The binder covered a mostly looped stretch of the ClpXP protease specificity-enhancing factor from Betaproteobacteria, along with a short helix and the neighbouring strands. It was an 88-residue helical minibinder that approached with its second and third helices.

Target sequence: MDKKKPYLIKAIYDWCLNENTTPFLTVRLNGKSVVPIQFINEAEITLNISASATNGLSFNENDISFKARFNGIEEYLSIDYIEITAIFSKEDGDGLLFEVNTNNESSKQNSYKNSHLKVIK

Starting binder: MSKKDIKELIKIIKNMLENAEEYKENGSEAAQKEYLKQAIKFLLAYEKVADKKDYKKIKKQLVEAIYDPDKFIKLLKELIEYFKSLLN

Predicted starting complex, target first:
Amino acid sequence: MDKKKPYLIKAIYDWCLNENTTPFLTVRLNGKSVVPIQFINEAEITLNISASATNGLSFNENDISFKARFNGIEEYLSIDYIEITAIFSKEDGDGLLFEVNTNNESSKQNSYKNSHLKVIK
Amino acid sequence: MSKKDIKELIKIIKNMLENAEEYKENGSEAAQKEYLKQAIKFLLAYEKVADKKDYKKIKKQLVEAIYDPDKFIKLLKELIEYFKSLLN
């Protein structure tokens, strides 16, 4: 995992807080994150990680952890940074895209030096 | 669903069972987090190869059992036998 990725995610998160906007994560699940399994209909999910939507949000060494309510029930989540595909402001549509390595062979053919950093609109 | 697919699913379920038994024995949070991750991995793999009715039924069983260690362990053992029977 790119060691800069957690810092970049934190920077966009802090930018959202400073602008009073809503930070959203997109996550491509591949067995490293913990989310409520009833929530799983597709491999890619979108999460609101704003202060109003989360309890105990923590940016840890390898994951972002928090509790959030789903259908009135508070659930624990752990989102491994390697599975985060984007962080962005809901209101502005701006943020960063990250490529997630789905396997080690296909990602090598057209690797970009900065393939872990993209701007979404 | 191919025999290769069934063997992969059984492997994931056996890994879940190992971690669920560890959690029940000693309360290991690491083991619990691991089988929660493995349950997601199982559902993602199973959804790709199962018909929709079977997928929904087994997912519902997992959702109902996963937070009760005794029910979860019992369900995982039943699922292993179920998928083994498909290898026949």
């Amino acid at each position: 995992m790119d060691k800069k990725k957690p810092y970049l995610i934190k920077a966009i998160y802090d930018w959202c807080l400073n602008e009073n906007t809503t930070p959203f994560l997109t996550v491509r699940l591949n067995g490293k994150s913990v989310v409520p399994i009833q929530f799983i209909n597709e491999a890619e999910i979108t999460l609101n990680i704003s202060a109003s939507a989360t309890n105990g949000l923590s940016f840890n060494e390898n994951d972002i952890s928090f509790k959030a309510r789903f259908n009135g029930i508070e659930e624990y989540l752990s989102i491994d940074y390697i599975e985060i595909t984007a962080i962005f402001s809901k209101e502005d549509g701006d943020g960063l895209l990250f490529e997630v390595n789905t396997n080690n062979e296909s990602s090598k053919q057209n690797s970009y030096k900065n393939s872990h950093l993209k701007v979404i609109k | 669903m191919s025999k290769k697919d069934i063997k992969e699913l059984i492997k994931i379920i056996k890994n879940m069972l190992e971690n669920a038994e560890e959690y029940k024995e000693n309360g290991s949070e690491a083991a619990q987090k691991e089988y929660l991750k493995q349950a997601i991995k199982f559902l993602l793999a199973y959804e790709k190869v199962a018909d929709k009715k079977d997928y929904k039924k087994i997912k519902k069983q997992l959702v109902e059992a996963i937070y009760d260690p005794d029910k979860f362990i019992k369900l995982l053992k039943e699922l292993i036998e179920y998928f083994k029977s498909l290898l026949n």

On this surface, the target's L29, V34, V35, I37 and I40 offered hydrophobic side chains among polar ones such as K32, Q38 and N41, with E75 and Y76 on a strand alongside. All structures and binding outcomes here were computed, and none was measured.

## Mutant 1: I40V

The binder's I40, on helix 2, lay against the target's L29, V34 and V35. With I40V, the design was predicted to outperform the start, and it became the running best. Valine gave up those contacts and met the target's I40 instead. Being one carbon smaller but still branched and hydrophobic, it may have let the helix settle more comfortably.

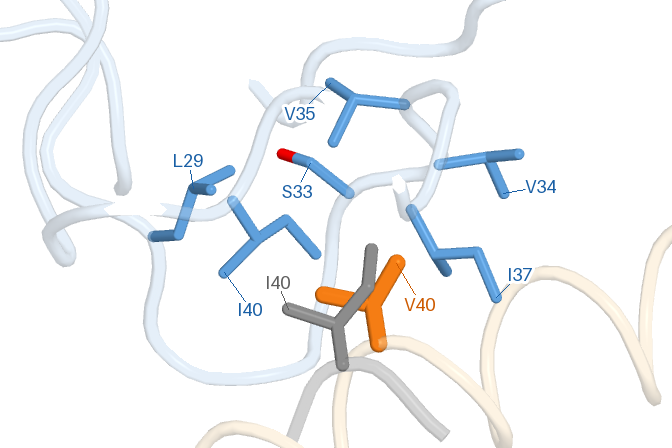
I40V beside the target's L29, V34, V35 and I40, with the old side chain gray, the new one orange and target residues blue. Each close-up shows one of several predicted models, with close polar atoms joined by dashes; the discussion ignores those that don't recur across predictions.

## Mutant 2: K37R

The binder's K37, also on helix 2, rested on the target's K32 and V34. The K37R mutant was a better predicted binder than the running best and replaced it. Arginine kept both contacts and added a hydrogen bond to the backbone of target G31, probably helped by its longer reach and extra donors.

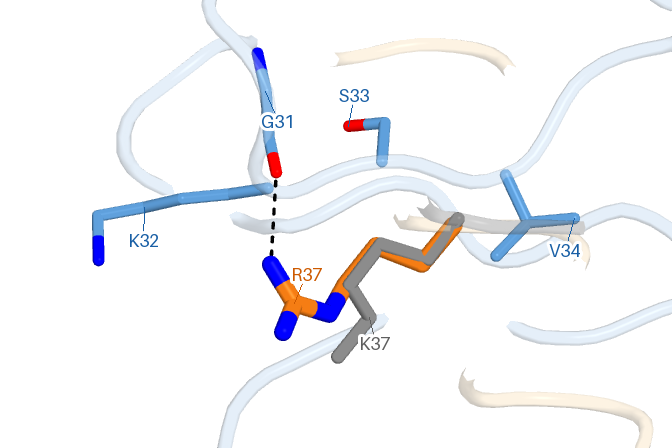
K37R with the target's G31, K32, S33 and V34.

## Mutant 3: K33A+I66L

The binder's K33 on helix 2 leaned on target Y76, and its I66 on helix 3 touched target I37. As a result of K33A+I66L, much predicted affinity was lost, and the pair was dropped. Both new residues kept the same partners. Alanine offers a tyrosine ring little surface, but the reshaping at position 66 could also have been responsible.

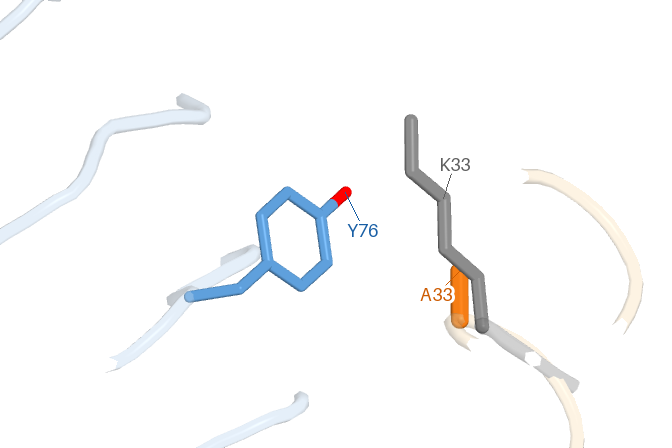
K33A next to the target's Y76.

## Mutant 4: V40M

The binder's V40 sat against the target's I40. V40M left the running best a far better binder in the prediction. The mutant could not be placed reliably on the target, which suggested that a long methionine was too much for a space that suited valine.

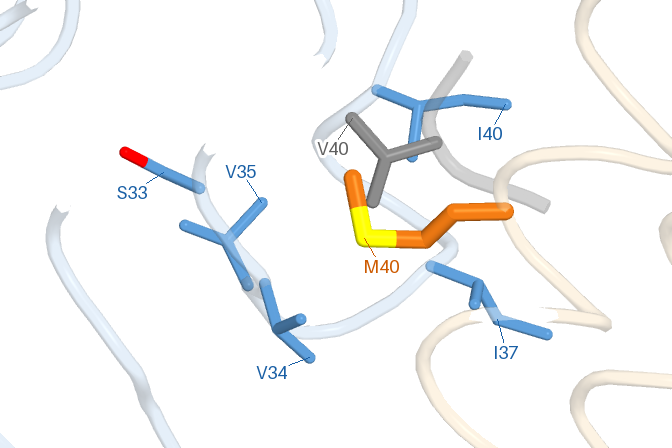
V40M among the target's V34, V35, I37 and I40.

## Mutant 5: E8K

The binder's E8, on helix 1, had no lasting contact with the target. The E8K mutant was predicted to bind about as well as the running best and was not kept. Lysine also stayed clear, so the charge reversal apparently mattered little, although binder L44 picked up a contact with target A43.

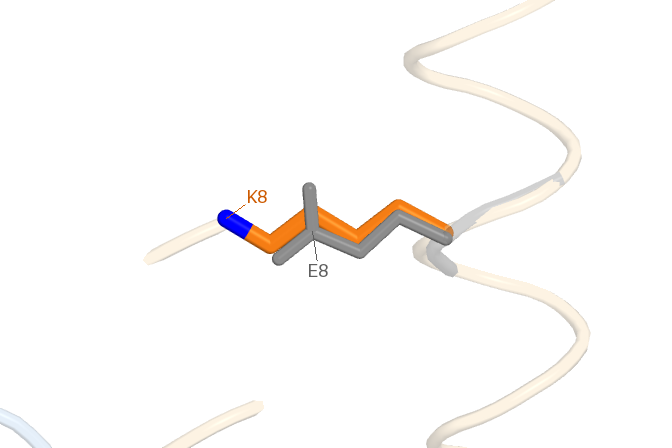
E8K, with no target residue near enough to draw.

## Mutant 6: A39G+V40E+K41L

Along binder helix 2, A39 grazed target I37, V40 met target I40, and K41 lay over target G31. A39G+V40E+K41L brought a steep loss of predicted affinity and was discarded. No dependable bound arrangement emerged. Putting a carboxylate among hydrophobic side chains was a plausible cause, but glycine also weakens helices, and the three effects could not be separated.

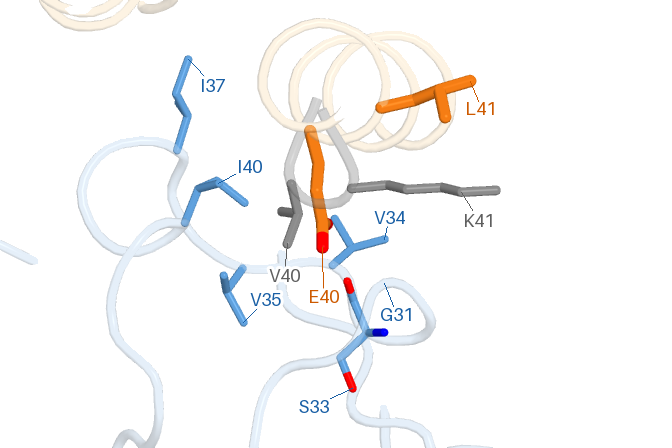
V40E and K41L near the target's G31, V35, I37 and I40.

## Mutant 7: L44F+K59R+L62M

The binder's L44 on helix 2 touched the target's L29, N30 and I40. On helix 3, K59 contacted target Q38 and N41 and hydrogen-bonded to the Q38 backbone, while L62 brushed target I37. With L44F+K59R+L62M, the design was predicted to fall far behind the running best, which stayed.

Phenylalanine added target G31 to its partners, arginine kept only N41, and methionine still just brushed I37. Elsewhere, binder R37 lost its hold on target G31 and K32, and binder L36 moved from target V34 to Y76. The larger side chains may have shifted the binder, and a new salt bridge from binder E29 to target K67 evidently did not compensate.

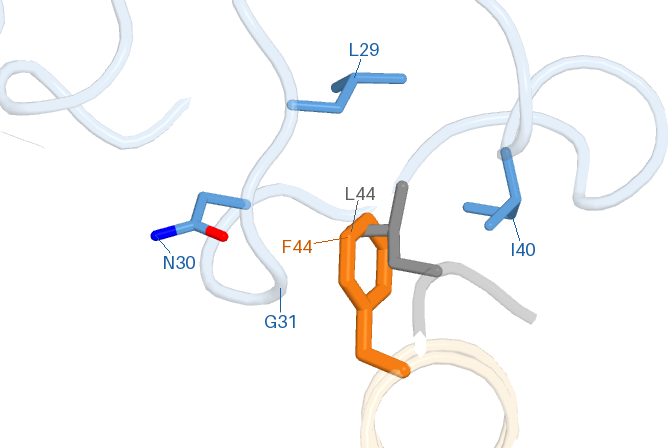
L44F with the target's L29, N30, G31 and I40.

## Mutant 8: Y67N

Y67, in a binder loop, lay against target E75 and hydrogen-bonded to it. The Y67N mutant was roughly as good a predicted binder as the running best, so tyrosine stayed. Asparagine hardly reached E75, implying that this bond was worth little, perhaps because water could replace it.

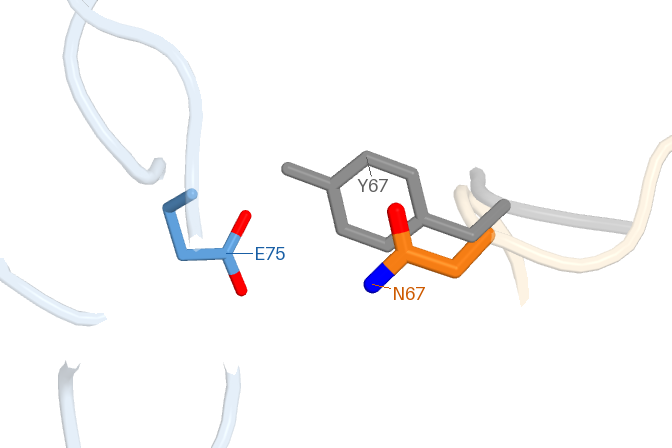
Y67N beside the target's E75.

## Mutant 9: R37Y+Y55R+I66F

The binder's R37 bonded to the target's G31 backbone and touched K32 and V34. On helix 3, Y55 hydrogen-bonded to target N41 and I66 met target I37. Computed affinity dropped sharply with R37Y+Y55R+I66F, and the set was rejected. The mutant found no convincing position on the target. Losing arginine's backbone bond may have contributed, as may either change on helix 3.

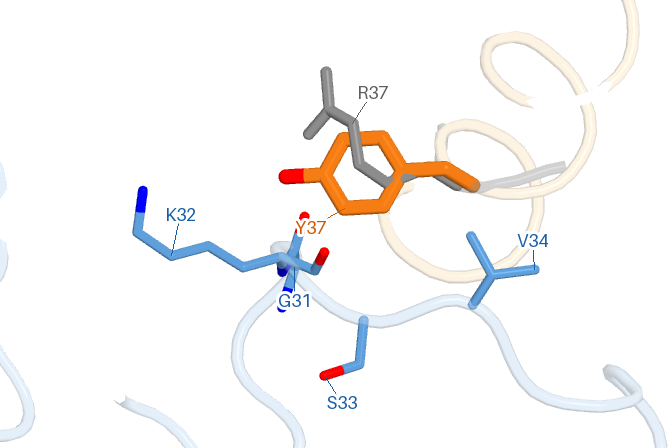
R37Y, laid onto the earlier design's pose, with the target's G31, K32 and V34.

## Mutant 10: L43F

The binder's L43, on helix 2, touched the target's I37 and I40. Once L43F was made, the running best remained by far the better predicted binder. Phenylalanine reached both isoleucines, while binder I66 lost target I37. The rigid ring was probably too bulky for close seating here.

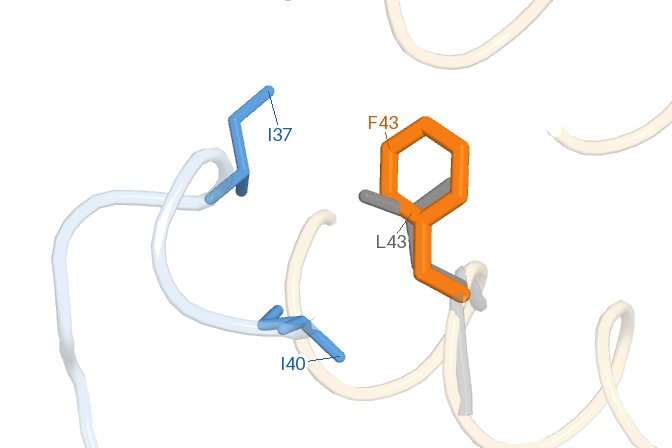
L43F against the target's I37 and I40.

## Mutant 11: K74E

The binder's K74, on helix 4, made no consistent target contact. The K74E mutant came out about level with the running best in predicted binding and was set aside. Glutamate likewise found no partner, which probably explained the indifference, and binder L44 again gained target A43.

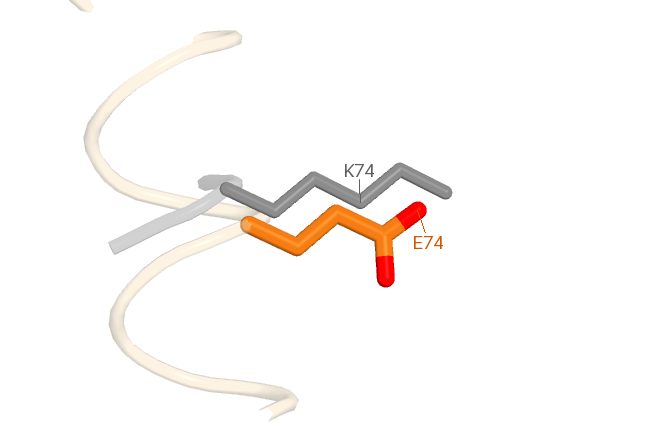
K74E, with no target residue close enough to show.

## Mutant 12: Q32K+V40Q

On binder helix 2, Q32 had no regular partner and V40 touched target I40. Q32K+V40Q cost a great deal of predicted affinity and was not retained. Lysine stayed off the target, while glutamine kept I40 and hydrogen-bonded to the backbone of target S33 and V35. Binder E47 also gained a bond to target N41, but binder R37 lost target G31 and K32, and binder L44 lost target L29. The longer, polar glutamine may have formed its bonds at its neighbours' expense, though it was not tested alone.

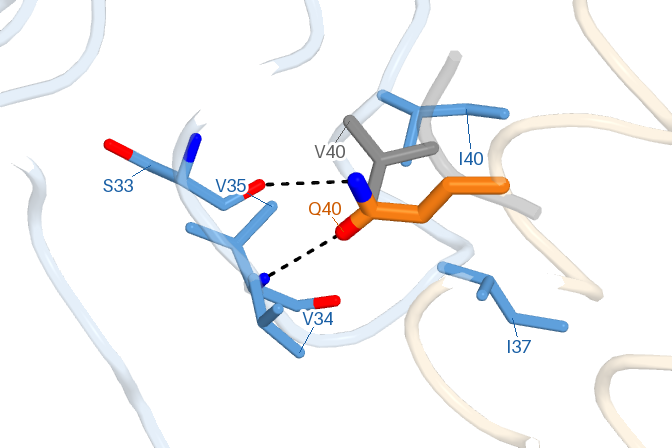
V40Q with the target's S33, V35, I37 and I40.

## Mutant 13: Q32M+L43V

The binder's Q32 was again free of the target, and its L43 lay against target I37 and I40. With Q32M+L43V, the design was predicted to surpass the running best, and both mutations were carried forward. Methionine made no steady contact. Valine kept both isoleucines, and binder V40 gained target V35.

A smaller residue at 43 may have allowed a closer approach, which would fit the phenylalanine result, although Q32M could have contributed. Binder I66 lost target I37 here too, so that loss alone was unlikely to explain the L43F outcome.

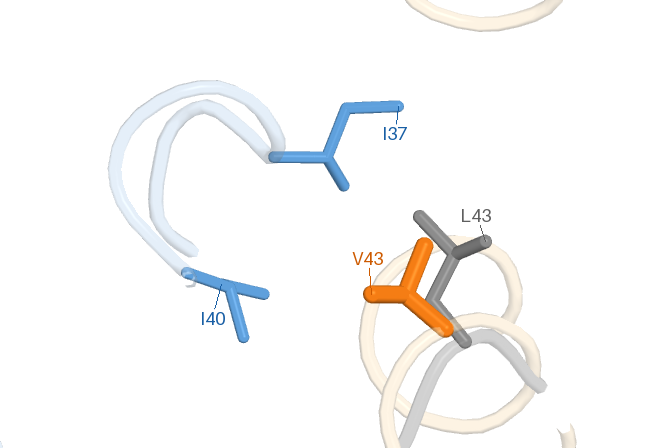
L43V against the target's I37 and I40.

## Mutant 14: K33F+R37H+A39I

The binder's K33 touched target Y76, R37 engaged target G31, K32 and V34, and A39 skimmed target I37. The K33F+R37H+A39I mutant was a far worse predicted binder than the running best and was abandoned. Its placement on the target was uncertain. Histidine lacks arginine's reach, and the other two substitutions could have crowded the interface.

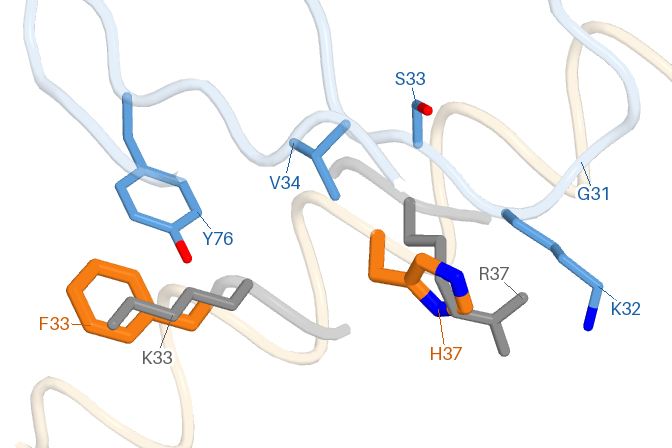
R37H and K33F with the target's G31, K32, V34 and Y76.

## Mutant 15: K33L

The binder's K33 still rested on target Y76. As a result of K33L, predicted affinity fell, and lysine was retained. Leucine also touched Y76, so the contacts did not explain the loss. Lysine's length or positive charge may have suited a ring that sits next to the target's acidic E75.

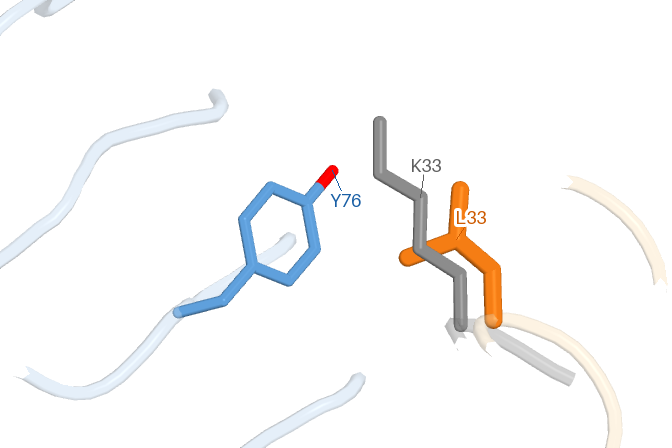
K33L next to the target's Y76.

## Mutant 16: K33M+Y55F

The binder's K33 met target Y76, while its Y55 by now only grazed target I40. Against K33M+Y55F, the running best was still predicted to bind better, and it stayed. Methionine touched target Y76 and V34, phenylalanine had no stable partner, and binder K59 gained a hydrogen bond to target N41. Since methionine is nearly as long as lysine, the missing charge was a reasonable suspect, but Y55F clouded the comparison.

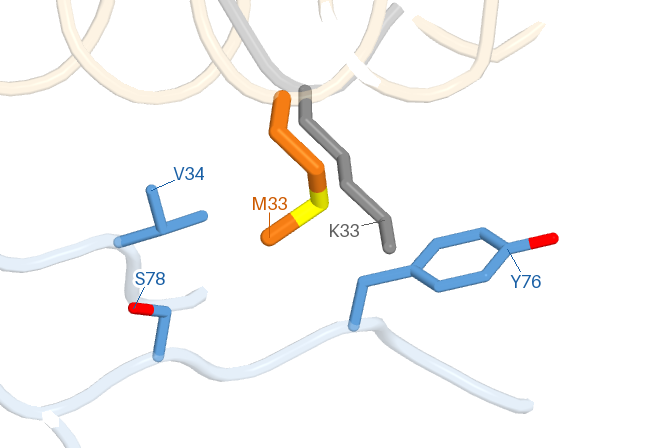
K33M with the target's V34, Y76 and S78.

## Mutant 17: Q38D+K41R+Y67N

The binder's Q38 and K41, on helix 2, had no steady contacts at this stage, and its Y67 hydrogen-bonded to target E75. The Q38D+K41R+Y67N mutant was a better predicted binder and became the running best. Aspartate stayed off the target, and asparagine only brushed target I73 and E75. R41 lay over target G31 and bonded to its backbone, while binder R37 moved its bond to the target's K32 backbone and binder V40 lost target V35.

Two arginines now held adjacent backbone positions. That seemed the likeliest source of the gain, since Y67N had been neutral earlier, but K41R was never isolated.

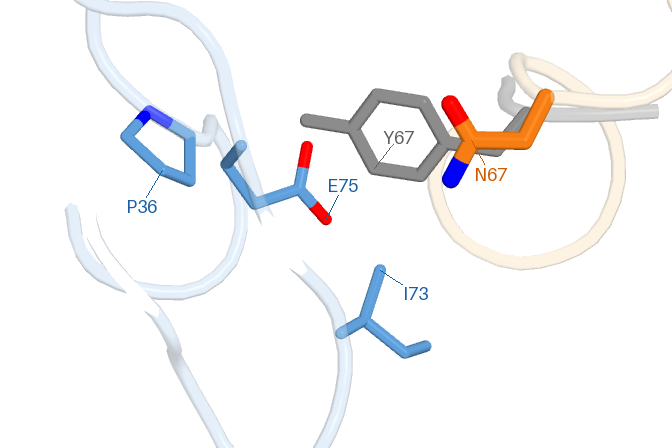
Y67N near the target's P36, I73 and E75.

## Mutant 18: L36P+V40A

On binder helix 2, L36 touched target V34 and V40 touched target I40. L36P+V40A caused a large loss of predicted affinity and was discarded. No trustworthy complex was obtained. Proline probably disrupted the helix, and alanine may have left its site underfilled.

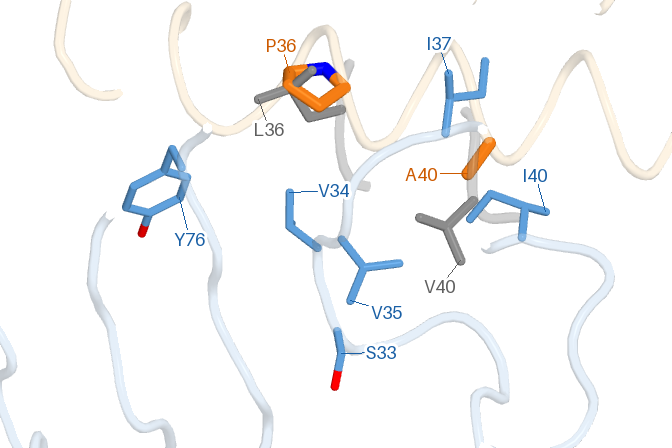
V40A and L36P with the target's V34, V35, I40 and Y76.

## Mutant 19: V40F+L62V+V63A

The binder's V40 met target I40. On helix 3, L62 lightly touched target I37, and V63 lay against target I37 and Q38. With V40F+L62V+V63A, the running best was expected to bind far better than the mutant, and it stood. The mutant had no well-defined docking position. Phenylalanine probably overfilled position 40, while the two truncations may have weakened helix 3's contact.

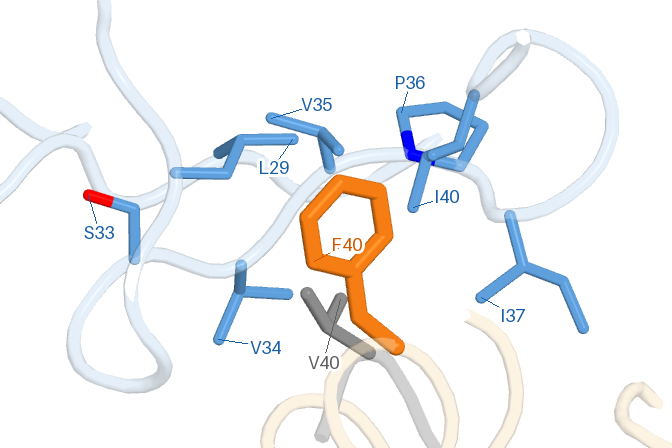
V40F, laid onto the earlier design's pose, among the target's V34, V35, I37 and I40.

## What the target favored

The best design overall was mutant 17, carrying Q32M+K37R+Q38D+I40V+K41R+L43V+Y67N relative to the start. It was predicted to bind far better than the starting design, with a confidently modelled interface.

Final binder: MSKKDIKELIKIIKNMLENAEEYKENGSEAAMKEYLRDAVRFVLAYEKVADKKDYKKIKKQLVEAINDPDKFIKLLKELIEYFKSLLN

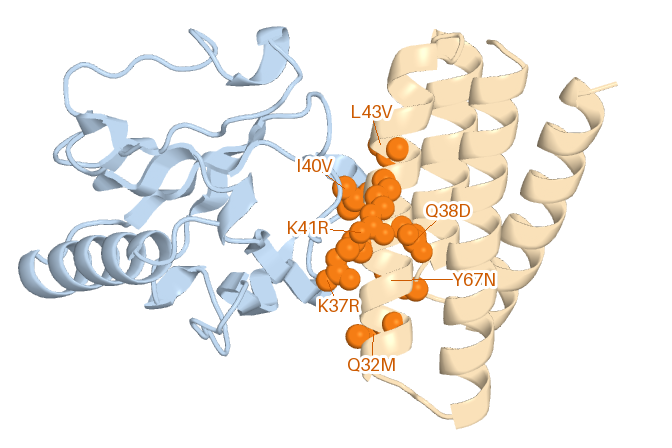
The final complex, with the target pale blue, the binder pale orange and side chains that differ from the start as orange spheres.

The predictions favored compact hydrophobic residues at the centre of binder helix 2, with valines at 40 and 43 facing the target's I37 and I40. Around them, binder L36 covered target V34, and binder L44 covered target L29, N30 and A43. Along the target's loop, the favored design used arginines at 37 and 41 to bond to the K32 and G31 backbone, with firmer evidence for 37. Lysine was preferred at binder position 33, against target Y76. On helix 3, K59 and V63 held the target's I37 to I40 stretch, though neither was varied alone.

The predictions argued most clearly against methionine at binder position 40, phenylalanine at 43 and leucine at 33. Combined mutants also cautioned against polar, aromatic or very small residues at 40, rings at 37 and proline within helix 2. Charge reversals away from the interface made little predicted difference, and extra hydrogen bonds or salt bridges did not rescue designs that lost their hold on the target's loop.